User: An arginine sits beside a leucine on a helix of my target, a bacterial DUF3795 domain-containing protein. What does a minibinder need at this site?

Target sequence: MDRKVNCWEHRRCGREPGGARAAELGVCPAAVEGRLDGVHGGLNGGRACWAVEGTSCHKTLGAKFNDCLRCTFFGQVQEEEGRDFQLMAALRARLR

Starting binder: NMSIKDHEQEFKNFLKKQGVDKKLARKLTNTFRKLAKAKESEISKYEEKVFSLADQIKDEDIKDDVEIFFMQHIRAVKKLRAKLKAALNN

Computed backbone of the complex, before any changes:
């Protein structure tokens, strides 16, 4: 609310670089996706994590996007960005 | 602040802007309207219908963004309904 946070700050997963669980569970791909750096004011893919493959915040086999659509962080970013919210076409273009 | 009808109109406008087929856009908008009025036990069937209709969109980016904007507006509608219910119980 007061500051724009990244997904790992909202969910407190510990899987950002240097995070408490990064050595054990691996660094989250969203936390190191430099091609999305700055999107929605985030660090790397931290505020566009739904576009990054291989994230495992939700225990859903093969249906990550459906879980991301229902994630409270996703809803928070949509609300905060309003008209500045980036479409999937734009996010995927950055990932090429 | 937007009303429930305003959210429906924004979703409809988004579908037009994305170039979604007119017939499909009408089905999506009608399903949104039904979901916005739906009781809790009916929500998942209308959500499933939206995702089923969105599968007819061949452009994957447009499909995903339709689902994203659907969820955005339905979340907002659910919040508005909860506020109205709380006000009536006051």
């Amino acid at each position: 609310m007061d500051r724009k946070v990244n997904c790992w700050e909202h969910r407190r997963c510990g899987r950002e670089p240097g995070g408490a669980r990064a050595a054990e569970l691996g660094v989250c791909p969203a936390a190191v996706e430099g091609r999305l750096d700055g999107v929605h004011g985030g660090l790397n893919g931290g505020r566009a994590c739904w576009a990054v493959e291989g994230t495992s915040c939700h225990k859903t086999l093969g249906a990550k996007f459906n879980d991301c659509l229902r994630c409270t962080f996703f809803g928070q970013v949509q609300e905060e960005e309003g008209r500045d919210f980036q479409l999937m076409a734009a996010l995927r273009a950055r990932l090429r | 602040n937007m009303s429930i009808k305003d959210h429906e109109q924004e979703f409809k406008n988004f579908l037009k802007k994305q170039g979604v087929d007119k017939k499909l856009a009408r089905k999506l908008t009608n399903t949104f309207r039904k979901l916005a009025k739906a009781k809790e036990s009916e929500i998942s069937k209308y959500e499933e219908k939206v995702f089923s209709l969105a599968d007819q969109i061949k452009d994957e980016d447009i499909k995903d963004d339709v689902e994203i904007f659907f969820m955005q507006h339905i979340r907002a509608v659910k919040k508005l309904r909860a506020k109205l219910k709380a006000a009536l119980n006051n």

Expert: That arginine is the target's R70, and it faces binder helix 3. Binder helix 4 covers a hydrophobic patch formed by target F65, L69, F74, F85, L87 and M88, with target R92 and E79 offering charges. The structures and binding effects are all computed rather than measured, so they may be mistaken.

User: What does the binder replacement E67K do?

Expert: It is predicted to strengthen binding. The glutamate on helix 4 only grazes target F65 and L69, whereas lysine lies against F65 and hydrogen-bonds to target N66. Its long hydrocarbon stem and amine tip probably suit these neighbors. This becomes the working design.

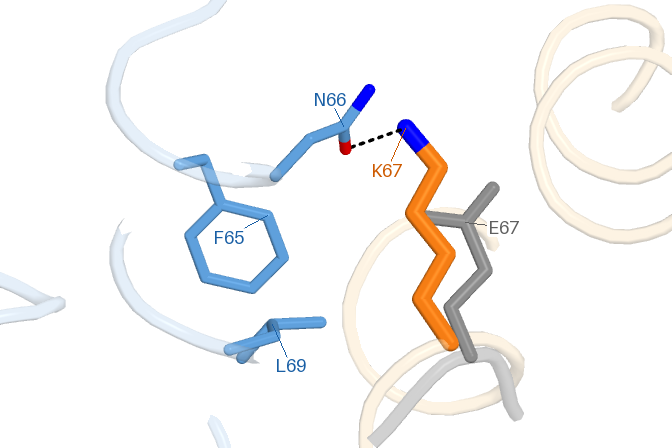
E67K is shown with the old side chain in gray, the new one in orange, and target F65, N66 and L69 in blue. Each close-up shows one of several predicted models, with close polar atoms joined by dashes; the description keeps to bonds found in a majority of the models.

User: What about adding E60R and D65N on the same helix?

Expert: Predicted affinity rises, and both are carried forward. The contacts do not explain why: R60 rests against target R92 despite their like charges, and N65 loses the aspartate's packing and its hydrogen bond to the target's M88 backbone.

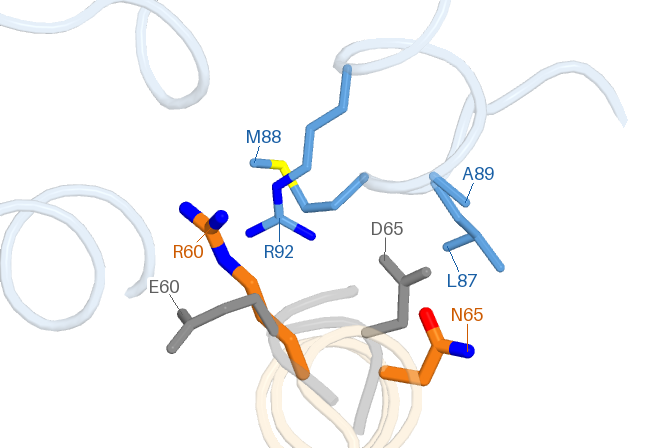
D65N and E60R are shown with target L87, M88, A89 and R92.

User: How do E48W, R60Q, D61E and K67A fare together?

Expert: They are predicted to impair binding and are dropped. Binder positions 48 and 61 lose their salt bridges to target R70 and R92 respectively, Q60 only brushes R92, and alanine cannot hydrogen-bond to target N66. Any of these losses could contribute.

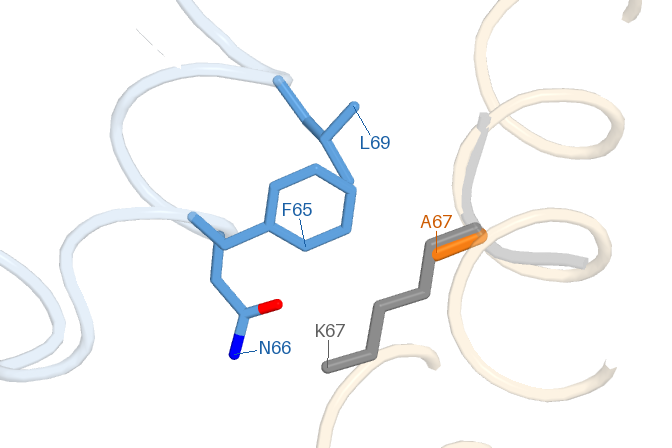
K67A is shown with target F65, N66 and L69.

User: And F51V alone, on helix 3?

Expert: Predicted affinity falls sharply, so F51 stays. Its ring spans target N66, L69 and R70, while valine reaches only N66, and binder M71 also loses touch with R70. This surface seems to need a broad side chain that can cover both the leucine and the arginine's stem.

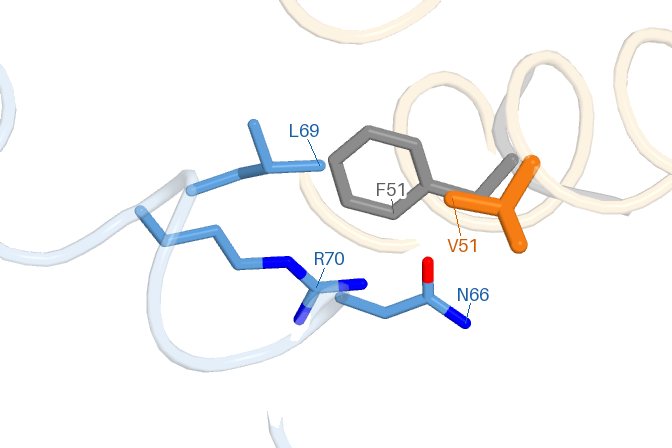
F51V appears beside target N66, L69 and R70.

User: What happens with E47D, R60E, I68L and R75P?

Expert: This design is strongly disfavored by the calculation and is set aside. It cannot be placed reliably on the target, so its contacts are unknown. In the working design, R75 hydrogen-bonds to the backbone of target L69, R70 and C71. Proline cannot do that and may distort helix 4, though the other replacements could share the blame.

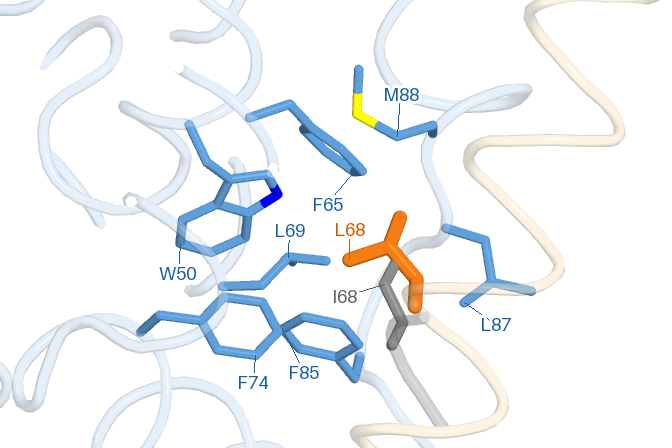
I68L is shown with target W50, F65, L69, F74, F85, L87 and M88.

User: What about E48D, I68V, F70Y and Q72M?

Expert: They are predicted to weaken binding greatly, and the working design stands. The contacts offer no clear cause. D48 keeps the salt bridge to target R70, M72 still meets target Q78, and binder position 70 has no lasting contact either way. V68 stays on target F74, trading F65 and L87 for L69 and F85.

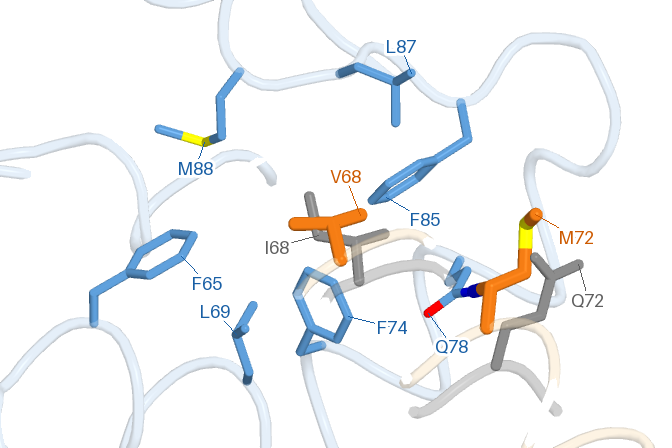
I68V and Q72M appear with target F65, L69, F74, Q78, F85, L87 and M88.

User: Suppose I68V comes with N65D instead?

Expert: Predicted affinity is about unchanged, and the pair is not adopted. The restored aspartate lies against target L87 and M88 and hydrogen-bonds to the backbone of M88 and A89, while valine shifts much as before. Extra contacts need not bring a net gain.

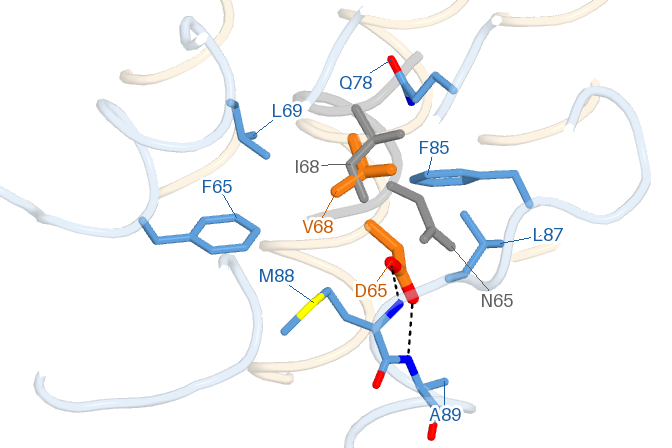
I68V and N65D appear with target F65, L69, Q78, F85, L87, M88 and A89.

User: How about S44A, D55L, R60I and F69K?

Expert: The set is predicted to be very harmful and is discarded. Binder F69 rests on target L87, a contact that lysine loses, plausibly because a charge suits that nonpolar spot poorly. I60 still touches target R92, and binder positions 44 and 55 have little or no contact to lose, but no single cause is isolated.

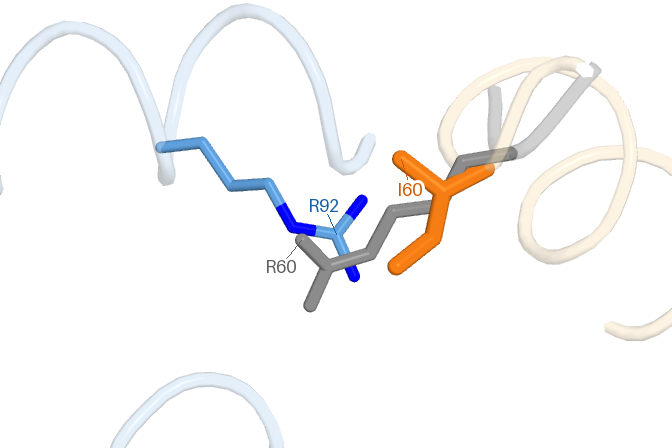
R60I is shown beside target R92.

User: And F51R, R60E, I68V and Q72M?

Expert: Predicted affinity falls steeply, so the working design is kept. Like valine at that position, R51 touches target N66 but loses L69 and R70, suggesting that length cannot substitute for the ring. E60 also slips away from target R92, while V68 and M72 remain in contact with the target.

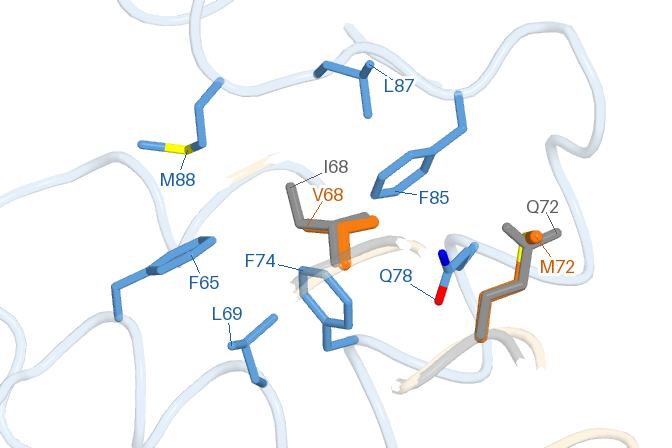
I68V and Q72M are drawn with target F65, L69, F74, Q78, F85, L87 and M88.

User: What do R60K and M71R do?

Expert: They are predicted to weaken binding, and neither is kept. K60 meets target R92 much as arginine does. Binder M71 covers target L69 and R70, whereas R71 keeps only L69 and hydrogen-bonds to its backbone. Binder R75 meanwhile loses its bonds to target L69 and C71, so the two helix 4 arginines may compete.

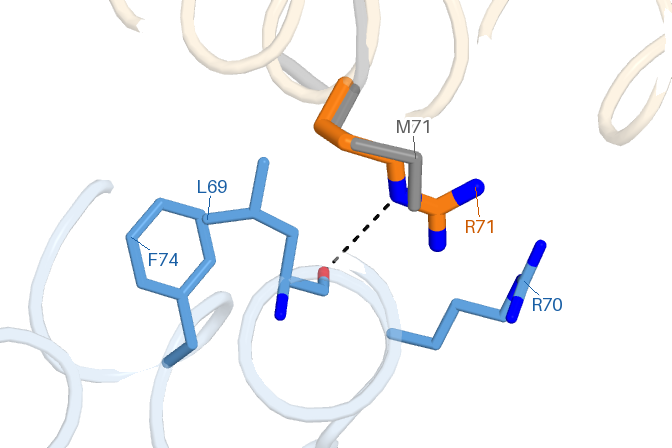
M71R is shown with target L69, R70 and F74.

User: What about F69V with K79R?

Expert: The calculation disfavors this pair, and it is dropped. R79 preserves the salt bridge to target E79, but the smaller V69 hardly reaches target L87. Looser packing in this particular design is a possible cause.

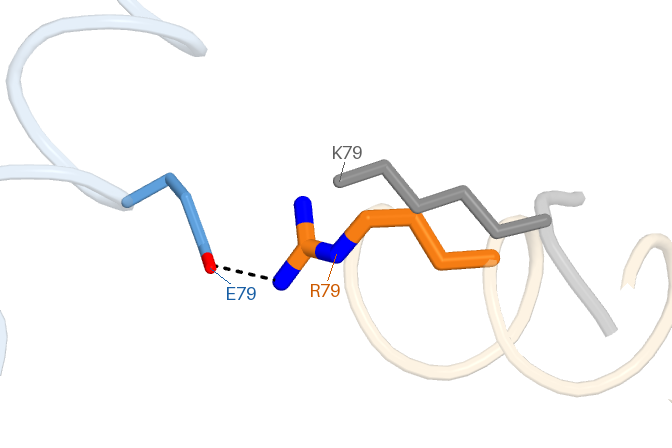
K79R appears beside target E79.

User: And E48D, N65D, I68V and F69V together?

Expert: They are predicted to improve binding, and this becomes the working design. D48 holds the salt bridge to target R70, D65 bonds to the backbone of target M88 and A89, and V68 sits on target L69, F74 and F85. Here V69 does reach target L87, as does binder F14. Each replacement has already appeared in a design with no predicted gain, so the benefit probably depends on how they fit together.

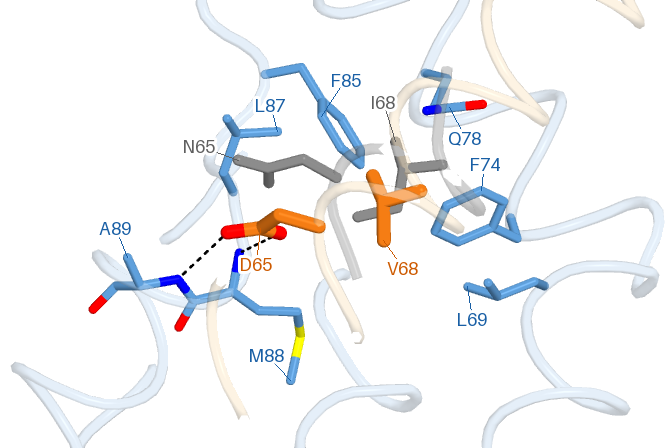
I68V and N65D are shown with target L69, F74, Q78, F85, L87, M88 and A89.

User: From there, what do S44W, D64Y, K67D and R75T do?

Expert: Predicted affinity falls, and none is retained. W44 gains packing against target R70, but Y64 gives up a salt bridge to target R92, D67 loses the bond to target N66, and T75 loses the arginine's grip on the target backbone. The lost polar contacts likely outweigh the gain.

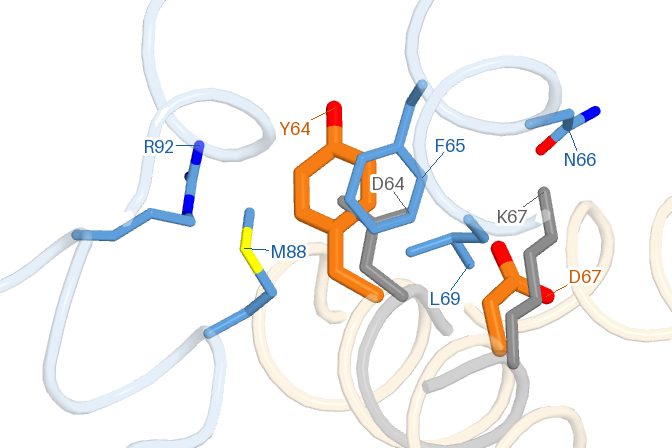
D64Y and K67D appear with target F65, N66, L69, M88 and R92.

User: What does D64Y do by itself?

Expert: It is predicted to be harmless but no real help, so D64 stays. Tyrosine keeps the contacts with target F65 and M88 and leans on R92 in place of the salt bridge. That bridge appears replaceable, which points to the other replacements in the previous design.

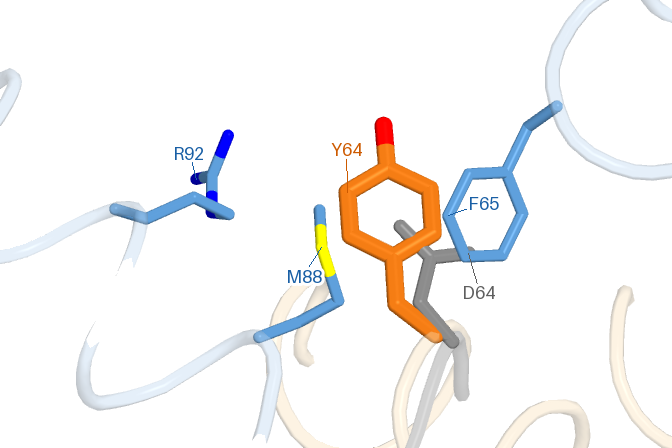
D64Y is shown with target F65, M88 and R92.

User: And K39S?

Expert: Predicted affinity holds about level, and K39 remains. This position lies in a binder loop, where neither side chain steadily engages the target.

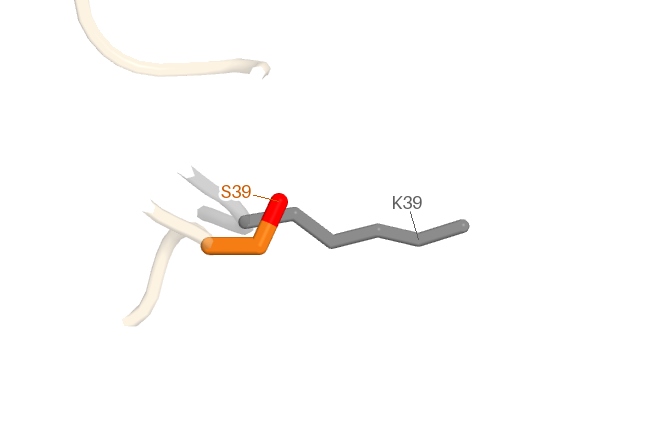
K39S is shown with no target residue near enough to draw.

User: How do E47D, D48S, F51I and D64K fare?

Expert: They are predicted to impair binding severely and are rejected. Binder positions 47 and 48 lose their salt bridges to target R70, and I51 and M71 both lose target L69 and R70. K64 cannot pair with target R92 either. Uncovering L69 and R70 is a likely cause, consistent with F51V.

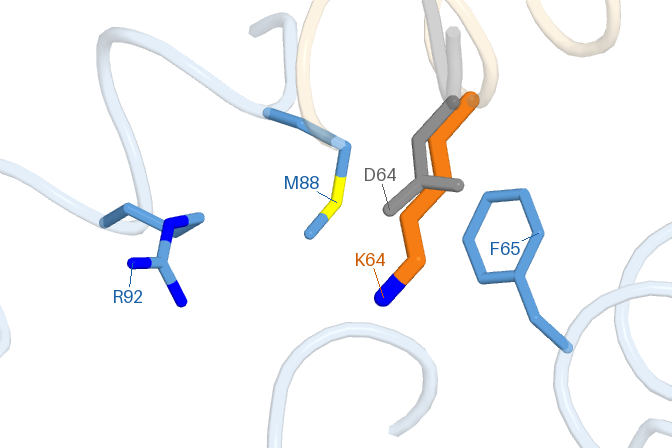
D64K is drawn with target F65, M88 and R92.

User: What about V66I?

Expert: It is predicted to be neutral and is not adopted. Although this position is on helix 4, neither valine nor isoleucine makes lasting contact with the target.

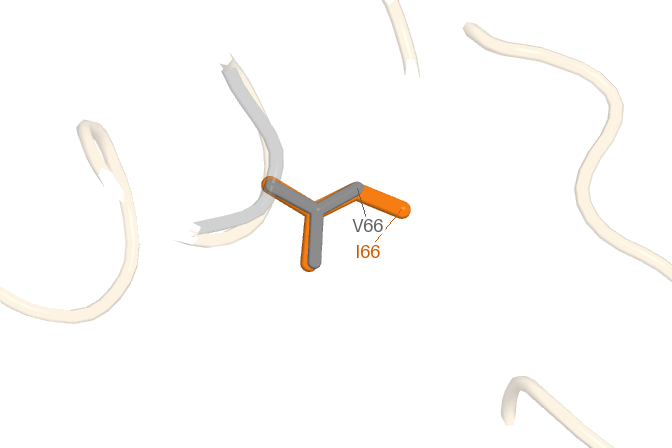
V66I appears with no target residue close enough to include.

User: And V69I with Q72M?

Expert: Predicted binding hardly changes, so the working design stands. I69 covers target L87 as valine does, and M72 lies against target Q78 as glutamine does. These replacements seem tolerated because they preserve the packing.

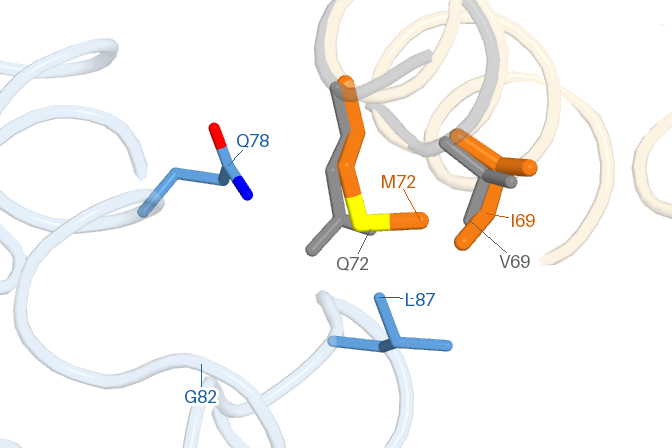
Q72M and V69I are shown with target Q78, G82 and L87.

User: Which design is best overall?

Expert: It is the working design, with E48D, E60R, E67K, I68V and F69V, and with position 65 back at its starting aspartate. It is predicted to bind far better than the start.

Its sequence: NMSIKDHEQEFKNFLKKQGVDKKLARKLTNTFRKLAKAKESEISKYEDKVFSLADQIKDRDIKDDVKVVFMQHIRAVKKLRAKLKAALNN

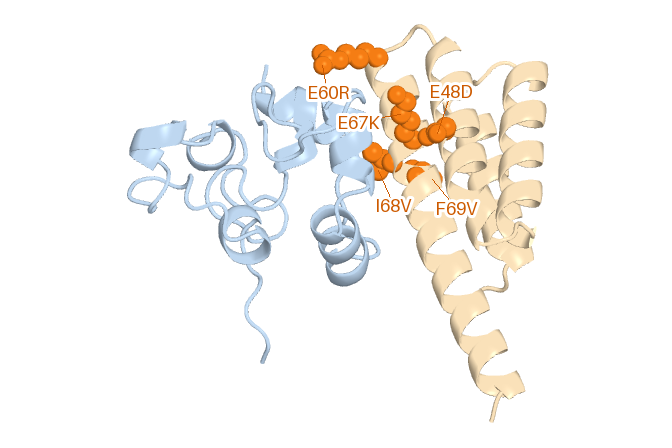
The whole complex shows the target in pale blue, the binder in pale orange, and side chains that differ from the start as orange spheres.

User: What does this target want from a binder?

Expert: The predictions favor covering target L69 and R70 with binder F51, the most clearly supported choice, accompanied by M71 and acids at positions 47 and 48. Along helix 4, they favor lysine at 67 for target F65 and N66. They also favor nonpolar side chains at 68 and 69 over the hydrophobic patch, with valines doing well alongside D48 and the backbone-binding D65.

The best design also has binder R75 bonding to the target backbone, K79 pairing with target E79, R60 with target E53, and D61 and D64 with target R92, although tyrosine serves about equally at 64.

The predictions argue against shrinking F51. With less certainty, because those replacements come in groups, they also discourage stripping the acids that face target R70, putting a positive charge at binder position 51, 69 or 71, and replacing R75 with threonine or proline.